Researcher: The target is a Streptomyces arsenate reductase: MEDGFSRTVGGMEIWINPACSKCRSAIELLDAEGADYTVRRYLEDVPSEDEIRDVLERLGLEPWDITRTQEAVAKELGVKEWPRDESSRDRWVKALAEHPKLIQRPIITADDGTAVVGRTDEAVRDAASRVES

The starting binder is an antibody Fv: VH: DVQLQESGPSLVKPSQTLSLTCSVTGDVDEDNQWSWIRKFPGNRLEYMGYVDYDGKTGYNPSLKSRISITRDTSKNQYYLDLNSVTTEDTATYYCANLDEDYWGQGTLVTVSA VL: DIVLTQSPATLSVTPGNSVSLSCRASQSVWMLLHWYQQKSHESPRLLIKFMDERASGIPSRFSGSGSGTDFTLSINSVETEDFGMYFCQQLGPKLFTFGGGTKLEIK

Where do they meet?

Modeller: The structures and binding changes all come from a computational model, and none is measured. Numbering runs sequentially along each chain; binder residues are marked heavy or light, and the rest are the target's.

Heavy Asp29 and heavy Asp31 pair with a basic patch formed by Arg68, Arg105 and Arg119, while heavy Asp99 pairs with Arg24. The light chain covers a more hydrophobic surface around Pro18, Ala19 and Val39.

Researcher: Is the variant with light W30M and light L91D a poorer binder than the starting design?

Modeller: Yes, a far poorer one in prediction. Light Trp30 originally rests against Val39, and light Leu91 grazes Arg24. The variant cannot be placed reliably, so its contacts offer no explanation.

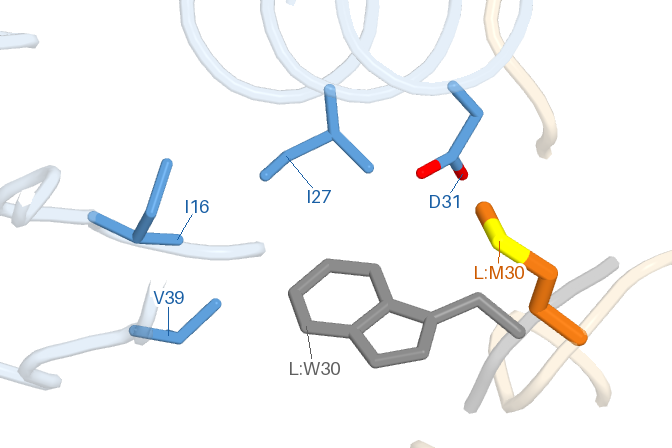
Light W30M overlaid on the earlier pose, with the old side chain gray, the new one orange, and target Ile16, Ile27, Asp31 and Val39 blue. Throughout, dashed lines are the polar contacts of just the one model drawn; the text goes by what most predictions agree on, which may be fewer bonds.

Researcher: Does light L32F make the binder stickier?

Modeller: Yes, it is predicted to be stickier, and this becomes the parent sequence on which variants are built. The leucine only brushes Pro18 and Arg24, whereas phenylalanine packs against both, plus Ile16 and Ile27. The larger ring probably fills this hydrophobic patch better. Nearby, light Trp30 gains contact with target Glu28 and Asp31, while light Met31 leaves Pro18.

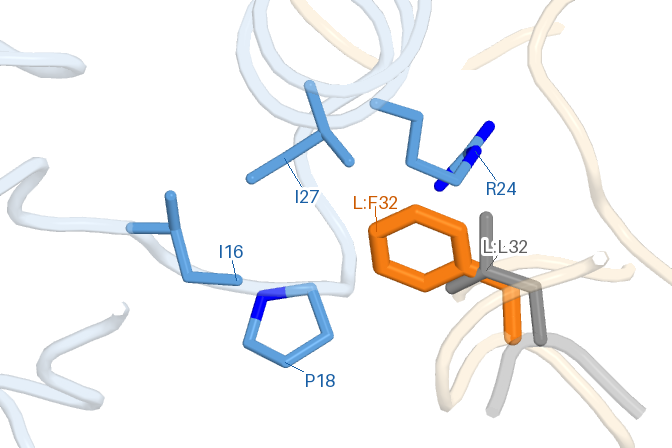
Light L32F beside target Ile16, Pro18, Arg24 and Ile27.

Researcher: With heavy Q33L, is binding tightened or loosened?

Modeller: Tightened, by the look of the prediction, so the replacement is kept. Both side chains lie against Ser21, so the contacts don't explain the gain. Leucine may simply cost less to bury than a polar amide.

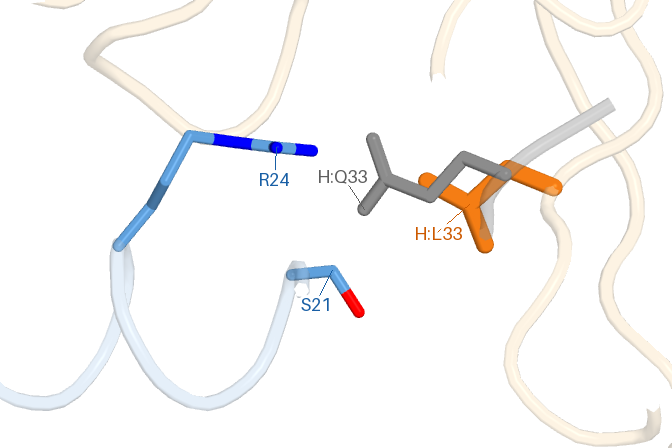
Heavy Q33L beside target Ser21 and Arg24.

Researcher: Would a variant with heavy V28L, heavy N32D, light D52N and light F96Y bind less well than the parent sequence?

Modeller: No, it is expected to bind about as well, and it is not kept. Light Tyr96 hydrogen-bonds to Arg24, which phenylalanine only skims, but light Asn52 gives up a salt bridge to Arg41. Heavy Leu28 just reaches Gln70, and heavy position 32 has no stable contact either way. Packing on Ile16 and a salt bridge to Lys22 also go, so gains and losses may cancel.

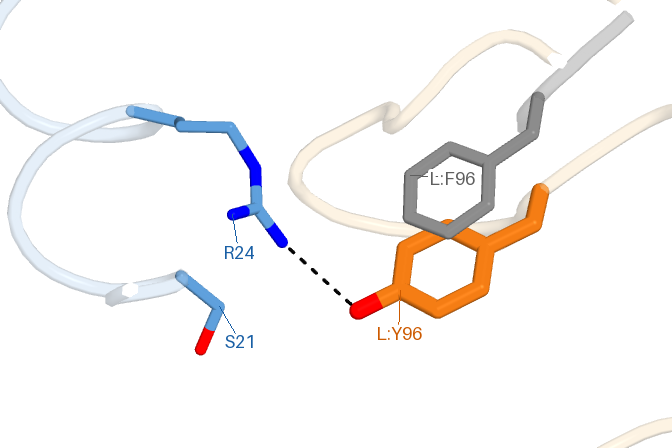
Light F96Y beside target Ser21 and Arg24.

Researcher: Is a variant with heavy V28L, heavy K56N, light W30F and light M31I predicted to bind more strongly?

Modeller: No, it appears comparable, and the parent sequence stays. Light Trp30 touches target Ile27, Glu28 and Asp31, hydrogen-bonding to the last; phenylalanine lacks that donor and sits on Val39. Light position 31 trades Ile16 for Arg41, which loses its salt bridge with light Asp52. Neither heavy position engages the target.

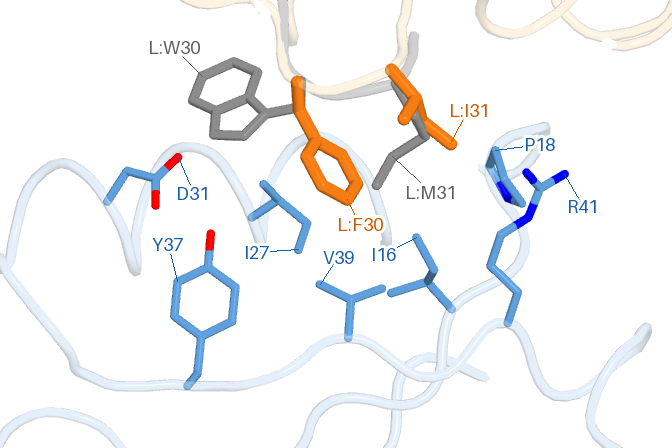
Light W30F and light M31I among target Ile16, Ile27, Asp31, Val39 and Arg41.

Researcher: Do light M31I and light M51I reduce affinity?

Modeller: Yes, predicted affinity decreases, so both are dropped. Light position 31 moves from Ile16 to Pro18, and light Trp30 exchanges target Glu28 and Asp31 for Val39, losing its hydrogen bond. Light position 51 makes no lasting contact with either side chain.

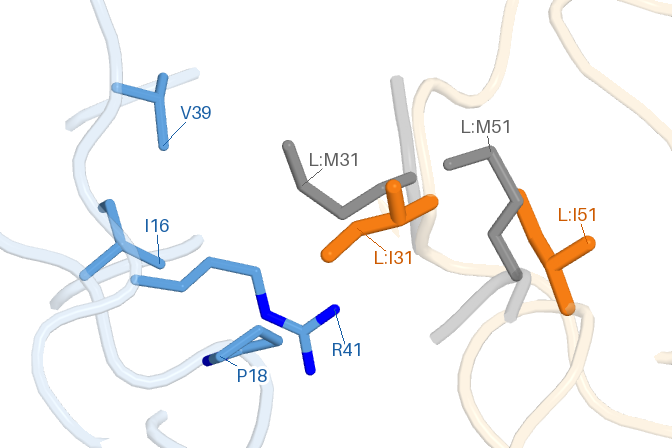
Light M31I and light M51I with target Ile16, Pro18, Val39 and Arg41.

Researcher: Does light M31I alone give a poorer binder?

Modeller: Yes, poorer as modelled, and it is set aside. Methionine reaches Ile16, while the shorter, branched isoleucine merely grazes Arg41. Light Trp30 shifts toward Ile16 and Val39, again losing its hydrogen bond, and heavy Asp31 loses Lys22. In this background, flexible methionine may help seat the neighbouring tryptophan.

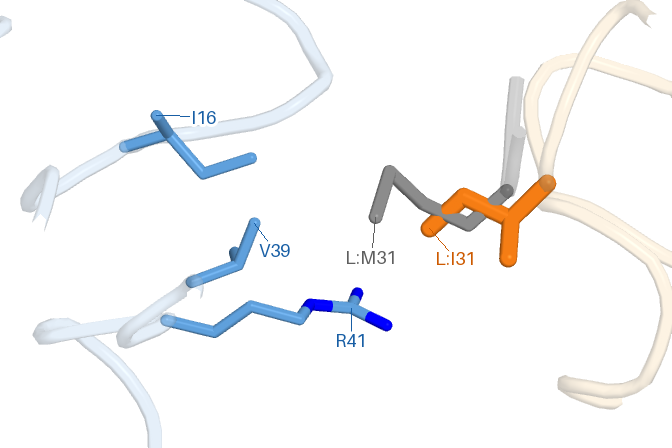
Light M31I beside target Ile16, Val39 and Arg41.

Researcher: Do heavy D31W and light F32D make the binder stickier?

Modeller: No, it is predicted to be far less sticky and is discarded. In the parent sequence, heavy Asp31 forms salt bridges with Lys22, Arg68 and Arg119, and light Phe32 fills the hydrophobic patch. No dependable pose emerges for the variant. Removing both the charge and the ring plausibly undermines two anchors, though their shares cannot be separated.

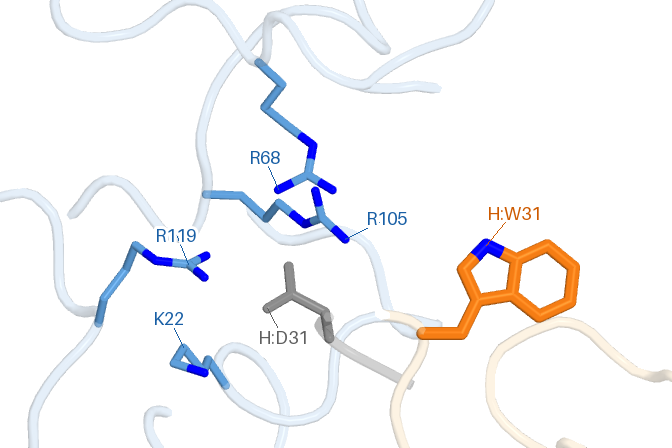
Heavy D31W overlaid on the earlier pose, with target Lys22, Arg68, Arg105 and Arg119.

Researcher: With heavy E100Y, is binding tightened or loosened?

Modeller: Loosened, according to the model, so glutamate stays. It has no persistent contact, whereas tyrosine reaches Ala19, but light Phe32 loses Ile16. That loss, or less negative charge near a basic surface, may outweigh the new packing.

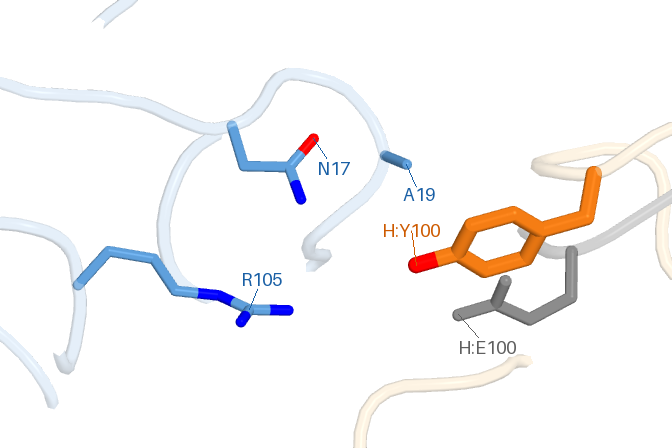
Heavy E100Y beside target Asn17, Ala19 and Arg105.

Researcher: Would a variant with heavy L33Y, light W30F, light F32L and light M51I bind less well?

Modeller: Yes, much less well in prediction, so none is kept. Light Leu32 retains only Pro18 from the ring's patch, and light Phe30 loses the tryptophan's contacts. Heavy Tyr33 keeps Ser21 and adds Arg24, while light position 51 remains uninvolved. Salt bridges appear at Lys22 and Glu28 as one to Arg41 goes. Lost light-chain packing is a likely cause, but no replacement is isolated here.

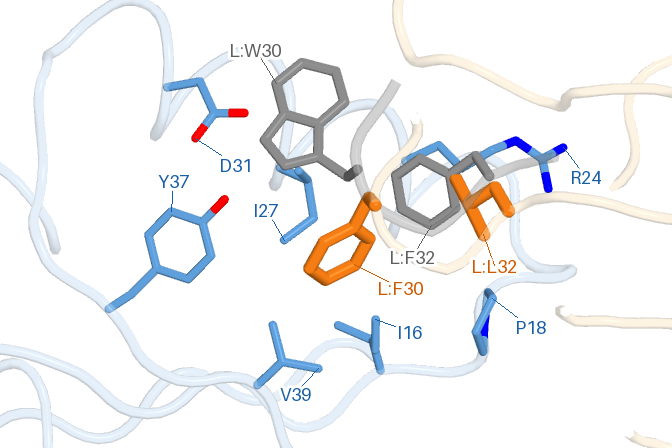
Light F32L and light W30F among target Ile16, Pro18, Arg24, Ile27 and Asp31.

Researcher: Is the variant with light M31W and light F32D predicted to bind more strongly?

Modeller: No, it appears comparable and is not adopted. The pose shifts: light Trp31 makes a backbone hydrogen bond with Arg41 in place of methionine's Ile16 contact, and light Asp32 leaves the hydrophobic patch for a salt bridge to Arg41, near the like-charged Glu44. The heavy chain gains contacts at Gln70, Ala19 and Ser21 but loses its Arg24 salt bridge. This rearrangement may compensate for the missing ring.

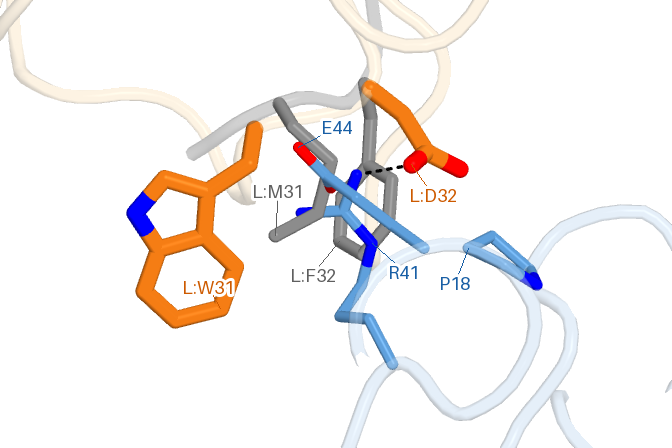
Light F32D and light M31W with target Pro18, Arg41 and Glu44, the old binder overlaid on the new pose.

Researcher: Do heavy K56D, heavy D101G, light W30Y and light F96Y reduce affinity?

Modeller: No, computed affinity increases, and all four enter the parent sequence. Light Tyr30 lets go of Glu28 but preserves the packing on target Ile27 and Asp31 and the hydrogen bond to the latter. Light Tyr96 turns a glancing contact with Arg24 into a hydrogen bond. Neither replaced heavy position holds the target before or after, and heavy Asp31 loses Lys22. The tyrosine hydroxyls may help, but the gain belongs to the set.

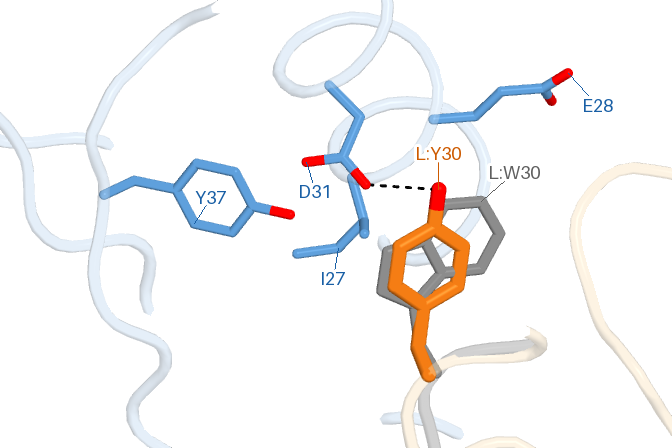
Light W30Y beside target Ile27, Glu28, Asp31 and Tyr37.

Researcher: Is the light E53N variant a poorer binder?

Modeller: No, it is modelled as equivalent, so the parent sequence stands. Glutamate sits close to the like-charged Glu44, while asparagine hydrogen-bonds to it. That looks favorable, and the contacts don't explain why nothing is gained.

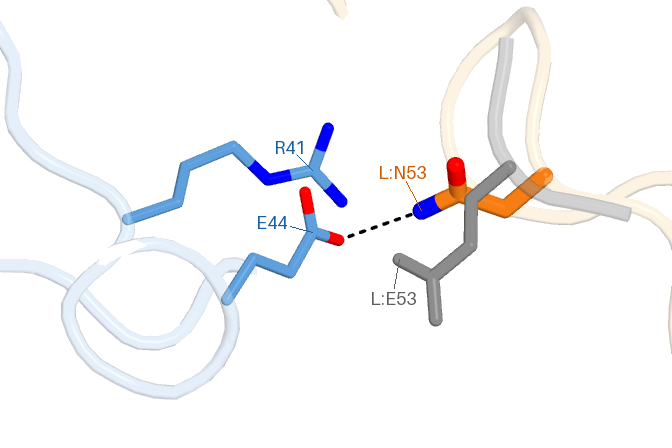
Light E53N beside target Arg41 and Glu44.

Researcher: Do light M31I and light P93Y make the binder stickier?

Modeller: Yes, stickier in prediction, and both are kept. Light position 31 moves from Val39 to Arg41, and light Tyr93 lies against Glu28 as proline does. Light Tyr30 trades packing on target Asp31 for Val39, heavy Asp99 adds packing on Arg24, and light Asp52 loses its Arg41 salt bridge. Since light M31I alone is unfavorable beside light Trp30, the gain may reflect the broader light Tyr93 or the changed surroundings.

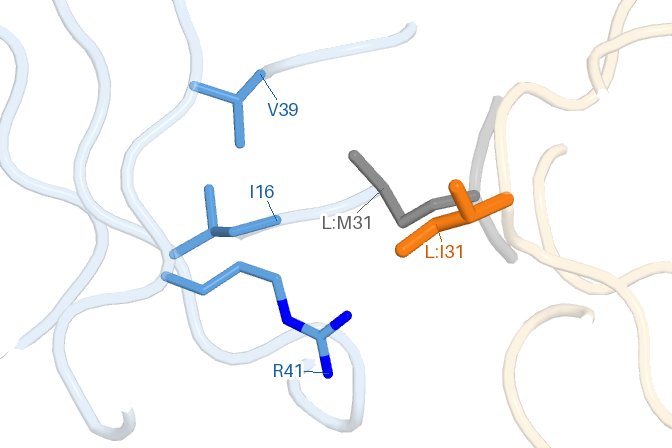
Light M31I beside target Ile16, Val39 and Arg41.

Researcher: Which design is best overall?

Modeller: That one, which is predicted to bind far better than the start. It carries heavy Q33L, K56D and D101G with light W30Y, M31I, L32F, P93Y and F96Y: VH: DVQLQESGPSLVKPSQTLSLTCSVTGDVDEDNLWSWIRKFPGNRLEYMGYVDYDGDTGYNPSLKSRISITRDTSKNQYYLDLNSVTTEDTATYYCANLDEGYWGQGTLVTVSA VL: DIVLTQSPATLSVTPGNSVSLSCRASQSVYIFLHWYQQKSHESPRLLIKFMDERASGIPSRFSGSGSGTDFTLSINSVETEDFGMYFCQQLGYKLYTFGGGTKLEIK

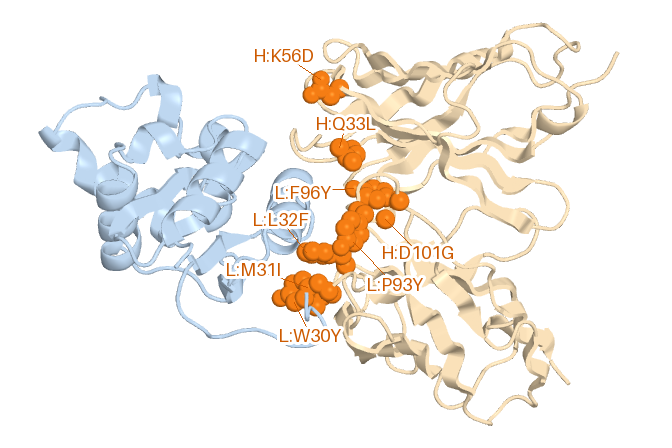
The whole final complex, with the target pale blue, the binder pale orange and side chains that differ from the start as orange spheres.

Researcher: What does this target want from a binder?

Modeller: The predictions favor acidic side chains facing its arginines: heavy Asp29 and heavy Asp31 at the Arg68, Arg105 and Arg119 patch, and heavy Asp99 at Arg24. They also favor an aromatic ring at light position 32, against Ile16, Pro18, Arg24 and Ile27, and leucine at heavy position 33, over Ser21. Single replacements support those two choices. Tyrosines at light positions 30, 93 and 96 meet Val39, Glu28 and Arg24, but are supported only in combinations.

The predictions argue against tyrosine at heavy position 100, light Ile31 introduced alone beside light Trp30, and pairing light W30M with light L91D. They also discourage stripping the acidic and aromatic anchors together. Giving up the ring at light position 32 breaks even only in the variant whose pose shifts.